# Side-chain swaps in a minibinder against Streptococcus sobrinus chorismate mutase

The starting design is a helical, 90-residue minibinder set against a largely helical face of chorismate mutase from Streptococcus sobrinus.

Target sequence: MSREGSLGLLVASRRCFPNKNSIIKQPFFKEEAMAQTLAEIRQEIDLLDQKMIRLLAERQKLVEAAGRLKPRQDAAAVAAPDRVAQIIRERRNQAAEVNLSPDLAEAVWRSMIEAFILLESKVNEQGES

Starting design: NYTDDQVYRAAAEAIRDPEFRRRLRRKLRFHGFSDELIDKFFRYSRAAKRGEDPDAGVTPEEKREIRRMAYLFVVSLPPEELRRKVALAQ

Binder helix 4 lays Y71, L72, V74 and V75 across a mostly nonpolar patch that includes target A79, P81, I117 and L118. Helix 2 brings K27 and H31 to target E114, while the binder's N-terminus lies beside target D74–A77. All structures and binding effects here come from computation, not experiment. Each variant is compared with the reference, the best design up to that point.

## The nonpolar patch and its edges

V75→T likely disfavors complex formation. The helix 4 valine rests against target A79, P81, V84 and I117, whereas threonine keeps only A79 and V84. The two side chains are similar in size, so the hydroxyl probably suits this nonpolar site poorly.

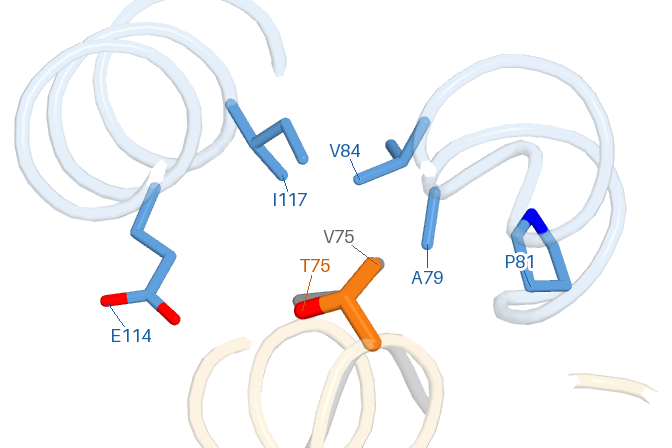
V75→T near target A79, P81, V84, E114 and I117, with the old side chain gray, the new one orange and target residues blue. Here and below, any dashes link polar atoms that lie close in one sampled model; the description keeps to bonds found in a majority of the models.

The swap T3→K makes the binder's predicted hold on the target far looser. Threonine in the N-terminal loop only grazes target D74, and lysine finds no lasting partner. The cost may be indirect, since binder D4 and R67 lose their hydrogen bonds to target Q73–A75.

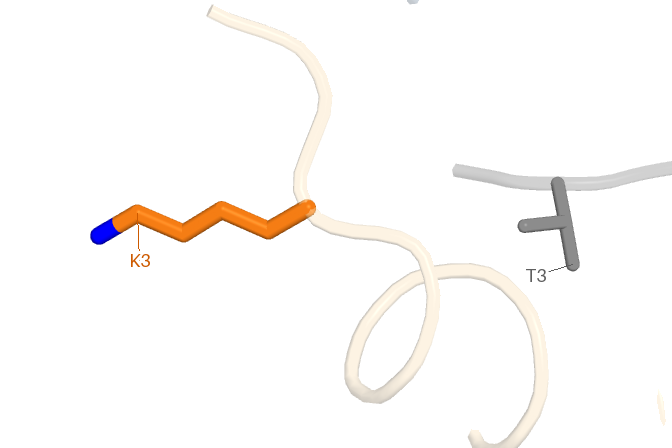
T3→K, with the old binder overlaid on the new pose and no target residue near enough to draw.

Introducing L82→I gives essentially no shift in predicted binding. The helix 5 leucine touches target P81 and isoleucine does not, which suggests that this contact is dispensable. The reference keeps L82.

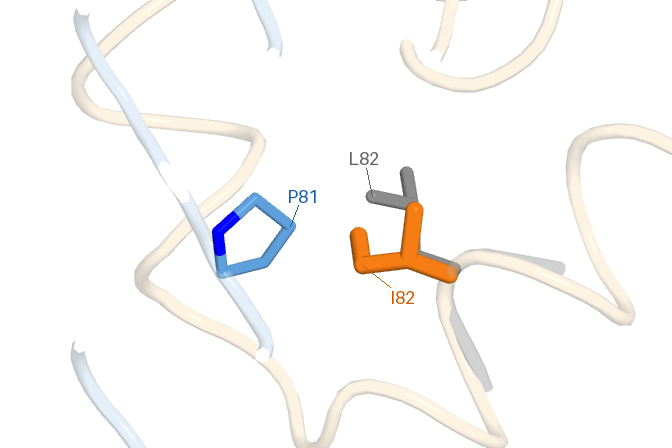
L82→I beside target P81.

For F30→T + L82→F, computed binding is about flat. Binder position 30, in helix 2, gives up a faint contact with target S111, and position 82 again loses target P81. Both positions appear peripheral, and neither swap is kept.

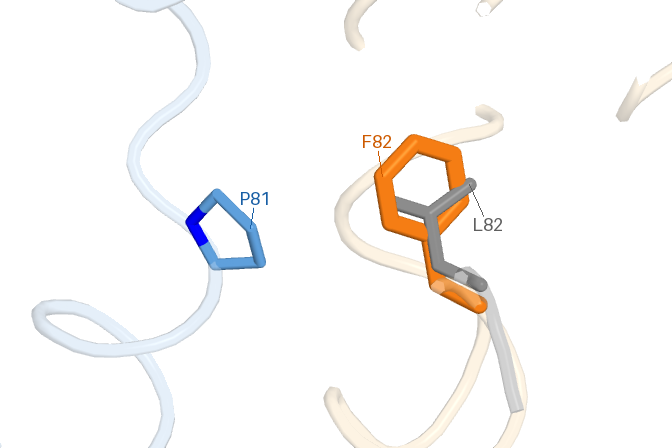
L82→F beside target P81.

## Helices 2 and 3

Carrying H31→N, the binder is predicted to interact more weakly than the reference. Histidine hydrogen-bonds to target E114 and lies against E114, A115 and L118. Asparagine retains only L118, probably because it is too small to span this stretch of target helix.

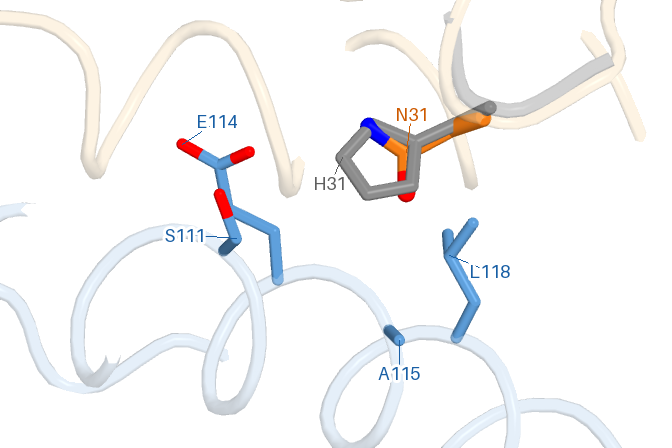
H31→N with target S111, E114, A115 and L118.

K49→Y likely leaves complex formation unaffected. Neither side chain engages the target from this helix 3 position, and the swap is not carried forward.

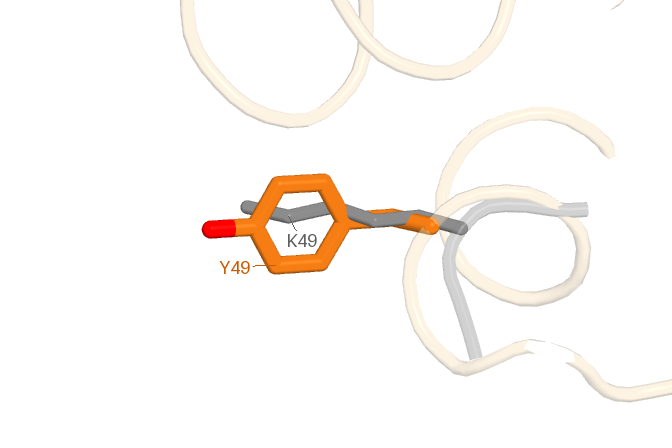
K49→Y, with no target residue near enough to draw.

## The target's acidic residues

With D4→N, the modelled hold is tighter, and this variant becomes the reference. The helix 1 aspartate makes hydrogen bonds to target D74 and A75 but places its negative charge near that of D74. Asparagine only brushes target A75 and A76 here, so relief of repulsion is a plausible explanation. Helix 4 also adjusts: binder R64 and R68 gain contacts with target E125 and L118, respectively, and R67 trades target Q73 for a salt bridge to E125.

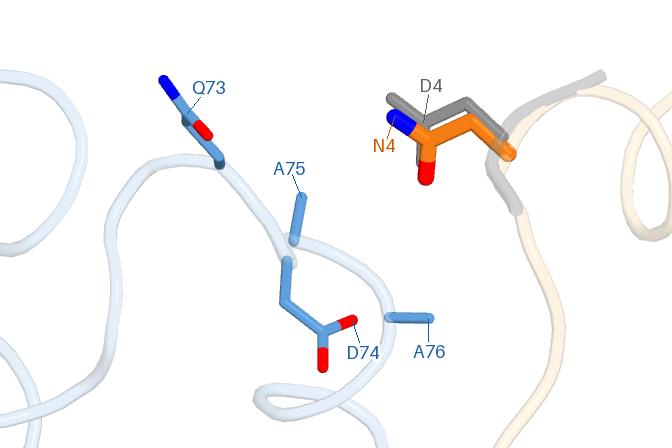
D4→N with target Q73, D74, A75 and A76.

Introducing H31→F brings a decline in predicted binding. Phenylalanine covers target E114, A115 and L118 as histidine does, but cannot hydrogen-bond to E114. That missing bond is the likely cost in this reference.

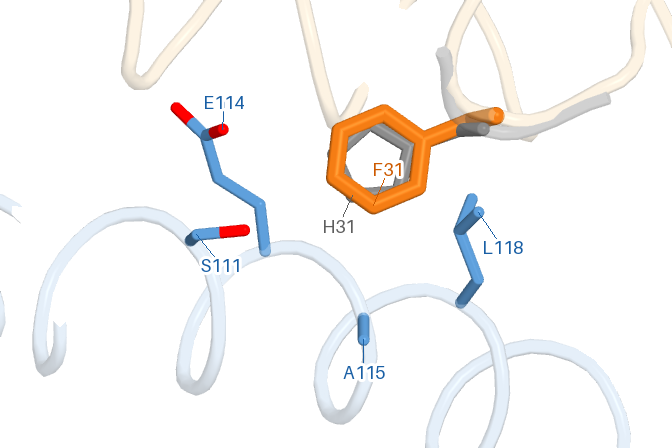
H31→F with target S111, E114, A115 and L118.

For R64→L + R67→A, both in helix 4, expected binding is sharply down. Leucine preserves the contact with target E125, but alanine forfeits the salt bridges from binder R67 to target E125 and E128. Lost charge pairing is a reasonable explanation, although neither swap is tested alone.

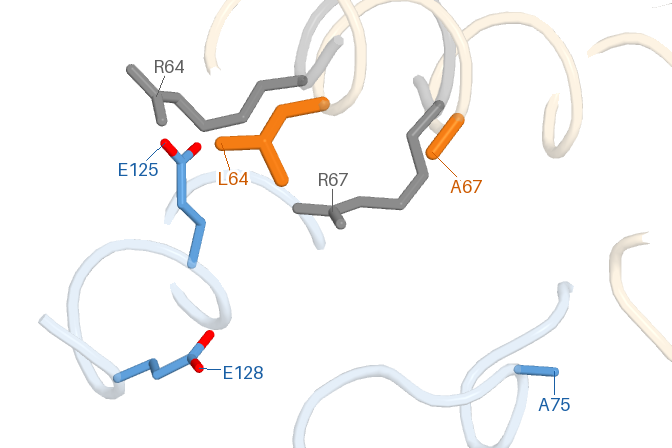
R64→L + R67→A with target A75, E125 and E128.

Carrying K27→E, the binder forms a far weaker modelled interaction than the reference. A salt bridge from helix 2 to target E114 gives way to neighboring negative charges, presumably turning attraction into repulsion.

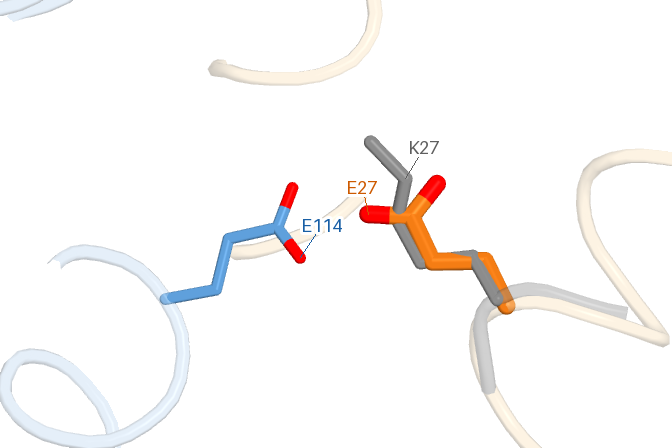
K27→E opposite target E114.

## Around the target's alanine-rich stretch

Y71→M likely favors complex formation, and it joins N4 in the reference. Tyrosine hydrogen-bonds to the backbone of target A75 and contacts A75, V78, A79 and S121. Methionine gives up that bond and settles among target A76, A79, I117 and S121, while binder R67 gains a hydrogen bond to S121. A flexible nonpolar chain may fit between the target helices better than a rigid ring.

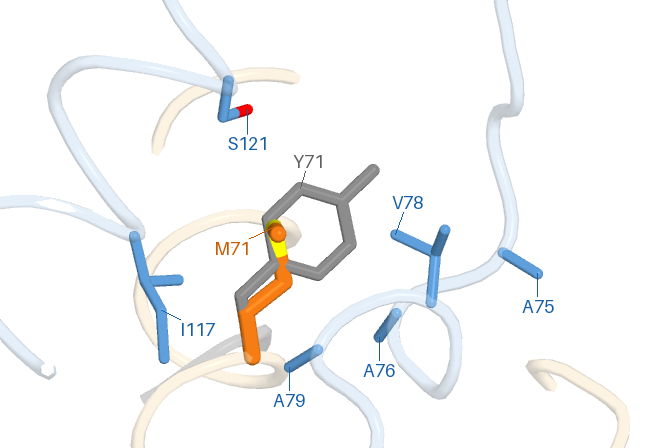
Y71→M with target A75, A76, V78, A79, I117 and S121.

The swap V7→N leaves the computed hold far looser. The helix 1 valine lightly touches target A76, whereas asparagine skims P81, and binder R67 loses its bond to target S121. A polar group may suit these surroundings poorly, but such small contact changes do not explain the size of the drop.

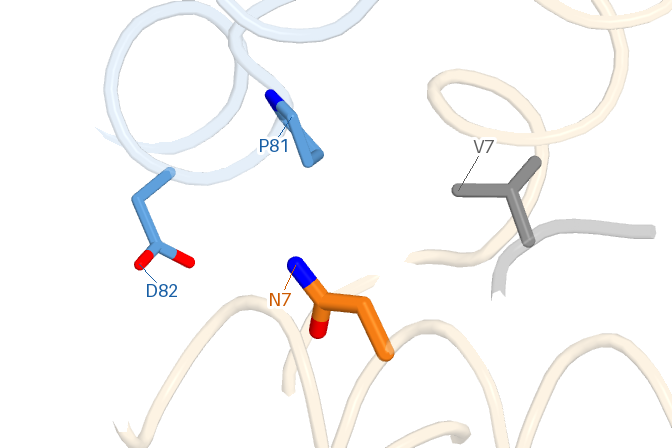
V7→N near target P81 and D82, with the old binder overlaid on the new pose.

Introducing N4→I lowers predicted binding. In the current reference, asparagine hydrogen-bonds to the backbone of target D74 and A76. Isoleucine merely grazes Q73 and A75, and binder R67 and R68 also lose contacts. Position 4 thus seems to need hydrogen bonding as well as freedom from negative charge.

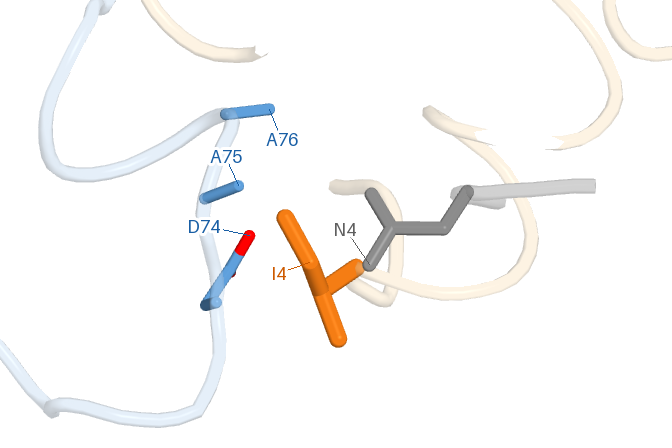
N4→I with target D74, A75 and A76.

For Y2→Q, modelled binding is down. Tyrosine in the N-terminal loop has only a marginal contact with target A77, which glutamine lacks. Binder N4 and V74 actually gain contacts, so the structure offers no clear explanation.

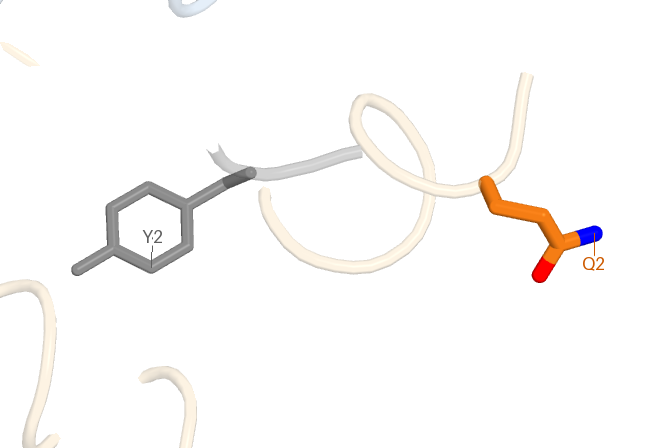
Y2→Q, with the old binder overlaid on the new pose and no target residue within drawing range.

Carrying M71→Y + V74→I, the binder is expected to interact more weakly than the reference. Isoleucine makes fuller contact than valine, meeting target A75, A79 and P81, but the restored tyrosine misses target A76 and I117. The result agrees with the earlier preference for methionine, though it leaves isoleucine's own effect unresolved.

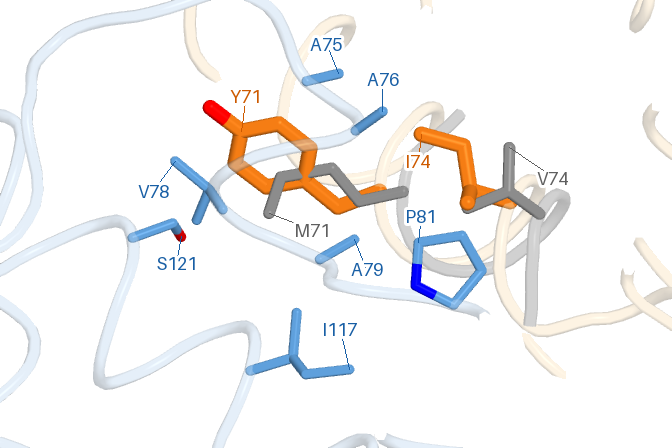
M71→Y + V74→I with target A75, A76, V78, A79, P81, I117 and S121.

## Helices 1, 2 and 4 across the site

V7→M + H31→F likely favors complex formation, and both swaps enter the reference. Methionine lies against target A75 and A76, where valine hardly reaches. Phenylalanine again keeps histidine's packing without the hydrogen bond to target E114. Elsewhere, binder N4 gains bonds to the target backbone, R67 pairs with target E128, and R83 loses its salt bridge to target D82. Because H31→F alone is unfavorable in an earlier reference, methionine may drive the gain, but no variant isolates it.

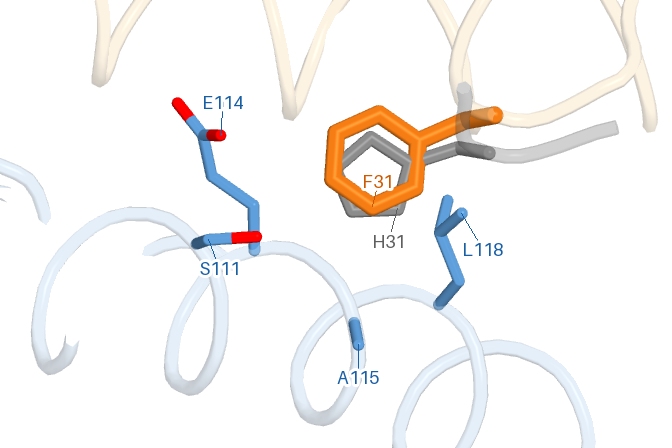
H31→F, one swap of the pair, with target S111, E114, A115 and L118.

With M7→V + V74→Q, the predicted hold is far looser. Binder position 7 loses target A75 and A76, and glutamine at 74 meets target A79 instead of P81. The neighboring binder V75 also loses target A79 and a backbone hydrogen bond to R110. Reduced nonpolar packing is a likely cause, and either swap could contribute.

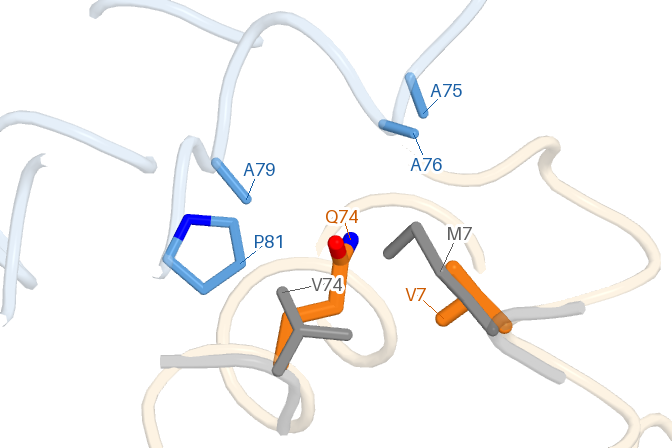
M7→V + V74→Q with target A75, A76, A79 and P81.

Introducing R68→A produces a steep decline in computed binding. The helix 4 arginine runs along target L118 and K122 and ends in a salt bridge with E125, while alanine only brushes L118 and S121. Binder R67 also loses its bridge to target E128. Both the length and the charge of arginine probably matter.

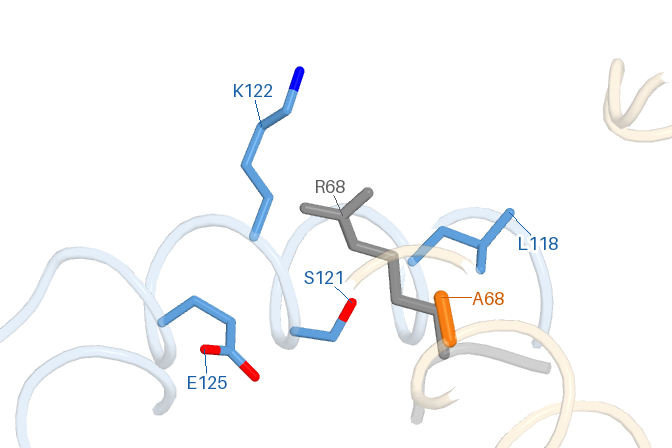
R68→A with target L118, S121, K122 and E125.

## The whole interface

The best design carries D4→N + V7→M + H31→F + Y71→M. It is predicted to bind far better than the starting design, and its interface is modelled with confidence.

Final design: NYTNDQMYRAAAEAIRDPEFRRRLRRKLRFFGFSDELIDKFFRYSRAAKRGEDPDAGVTPEEKREIRRMAMLFVVSLPPEELRRKVALAQ

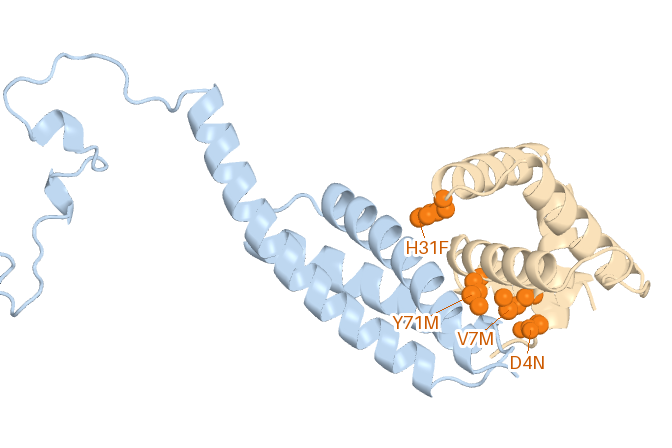
The final complex, with the target pale blue, the binder pale orange and side chains that differ from the start as orange spheres.

The predictions favor a nonpolar center on binder helix 4, where M71, L72, V74 and V75 cover the target patch around A79, P81, I117 and L118. Methionine is preferred to tyrosine at 71, and valine to threonine at 75. Around this center they favor long, positively charged side chains: binder K27 facing target E114, and R67 and R68 facing target E128 and E125.

On binder helix 1, the preferred combination is a neutral hydrogen-bonding residue at 4 and a long nonpolar one at 7, beside target Q73–A76. Binder position 31 appears to suit a ring spanning target E114, A115 and L118, although phenylalanine comes out ahead only when introduced with M7. Binder positions 30, 49 and 82 tolerate the swaps tried.

The predictions argue against acidic residues facing target D74 or E114, polar groups on the nonpolar patch, and shortening the salt-bridging arginines. They also favor keeping binder Y2 and T3, even though these residues scarcely contact the target.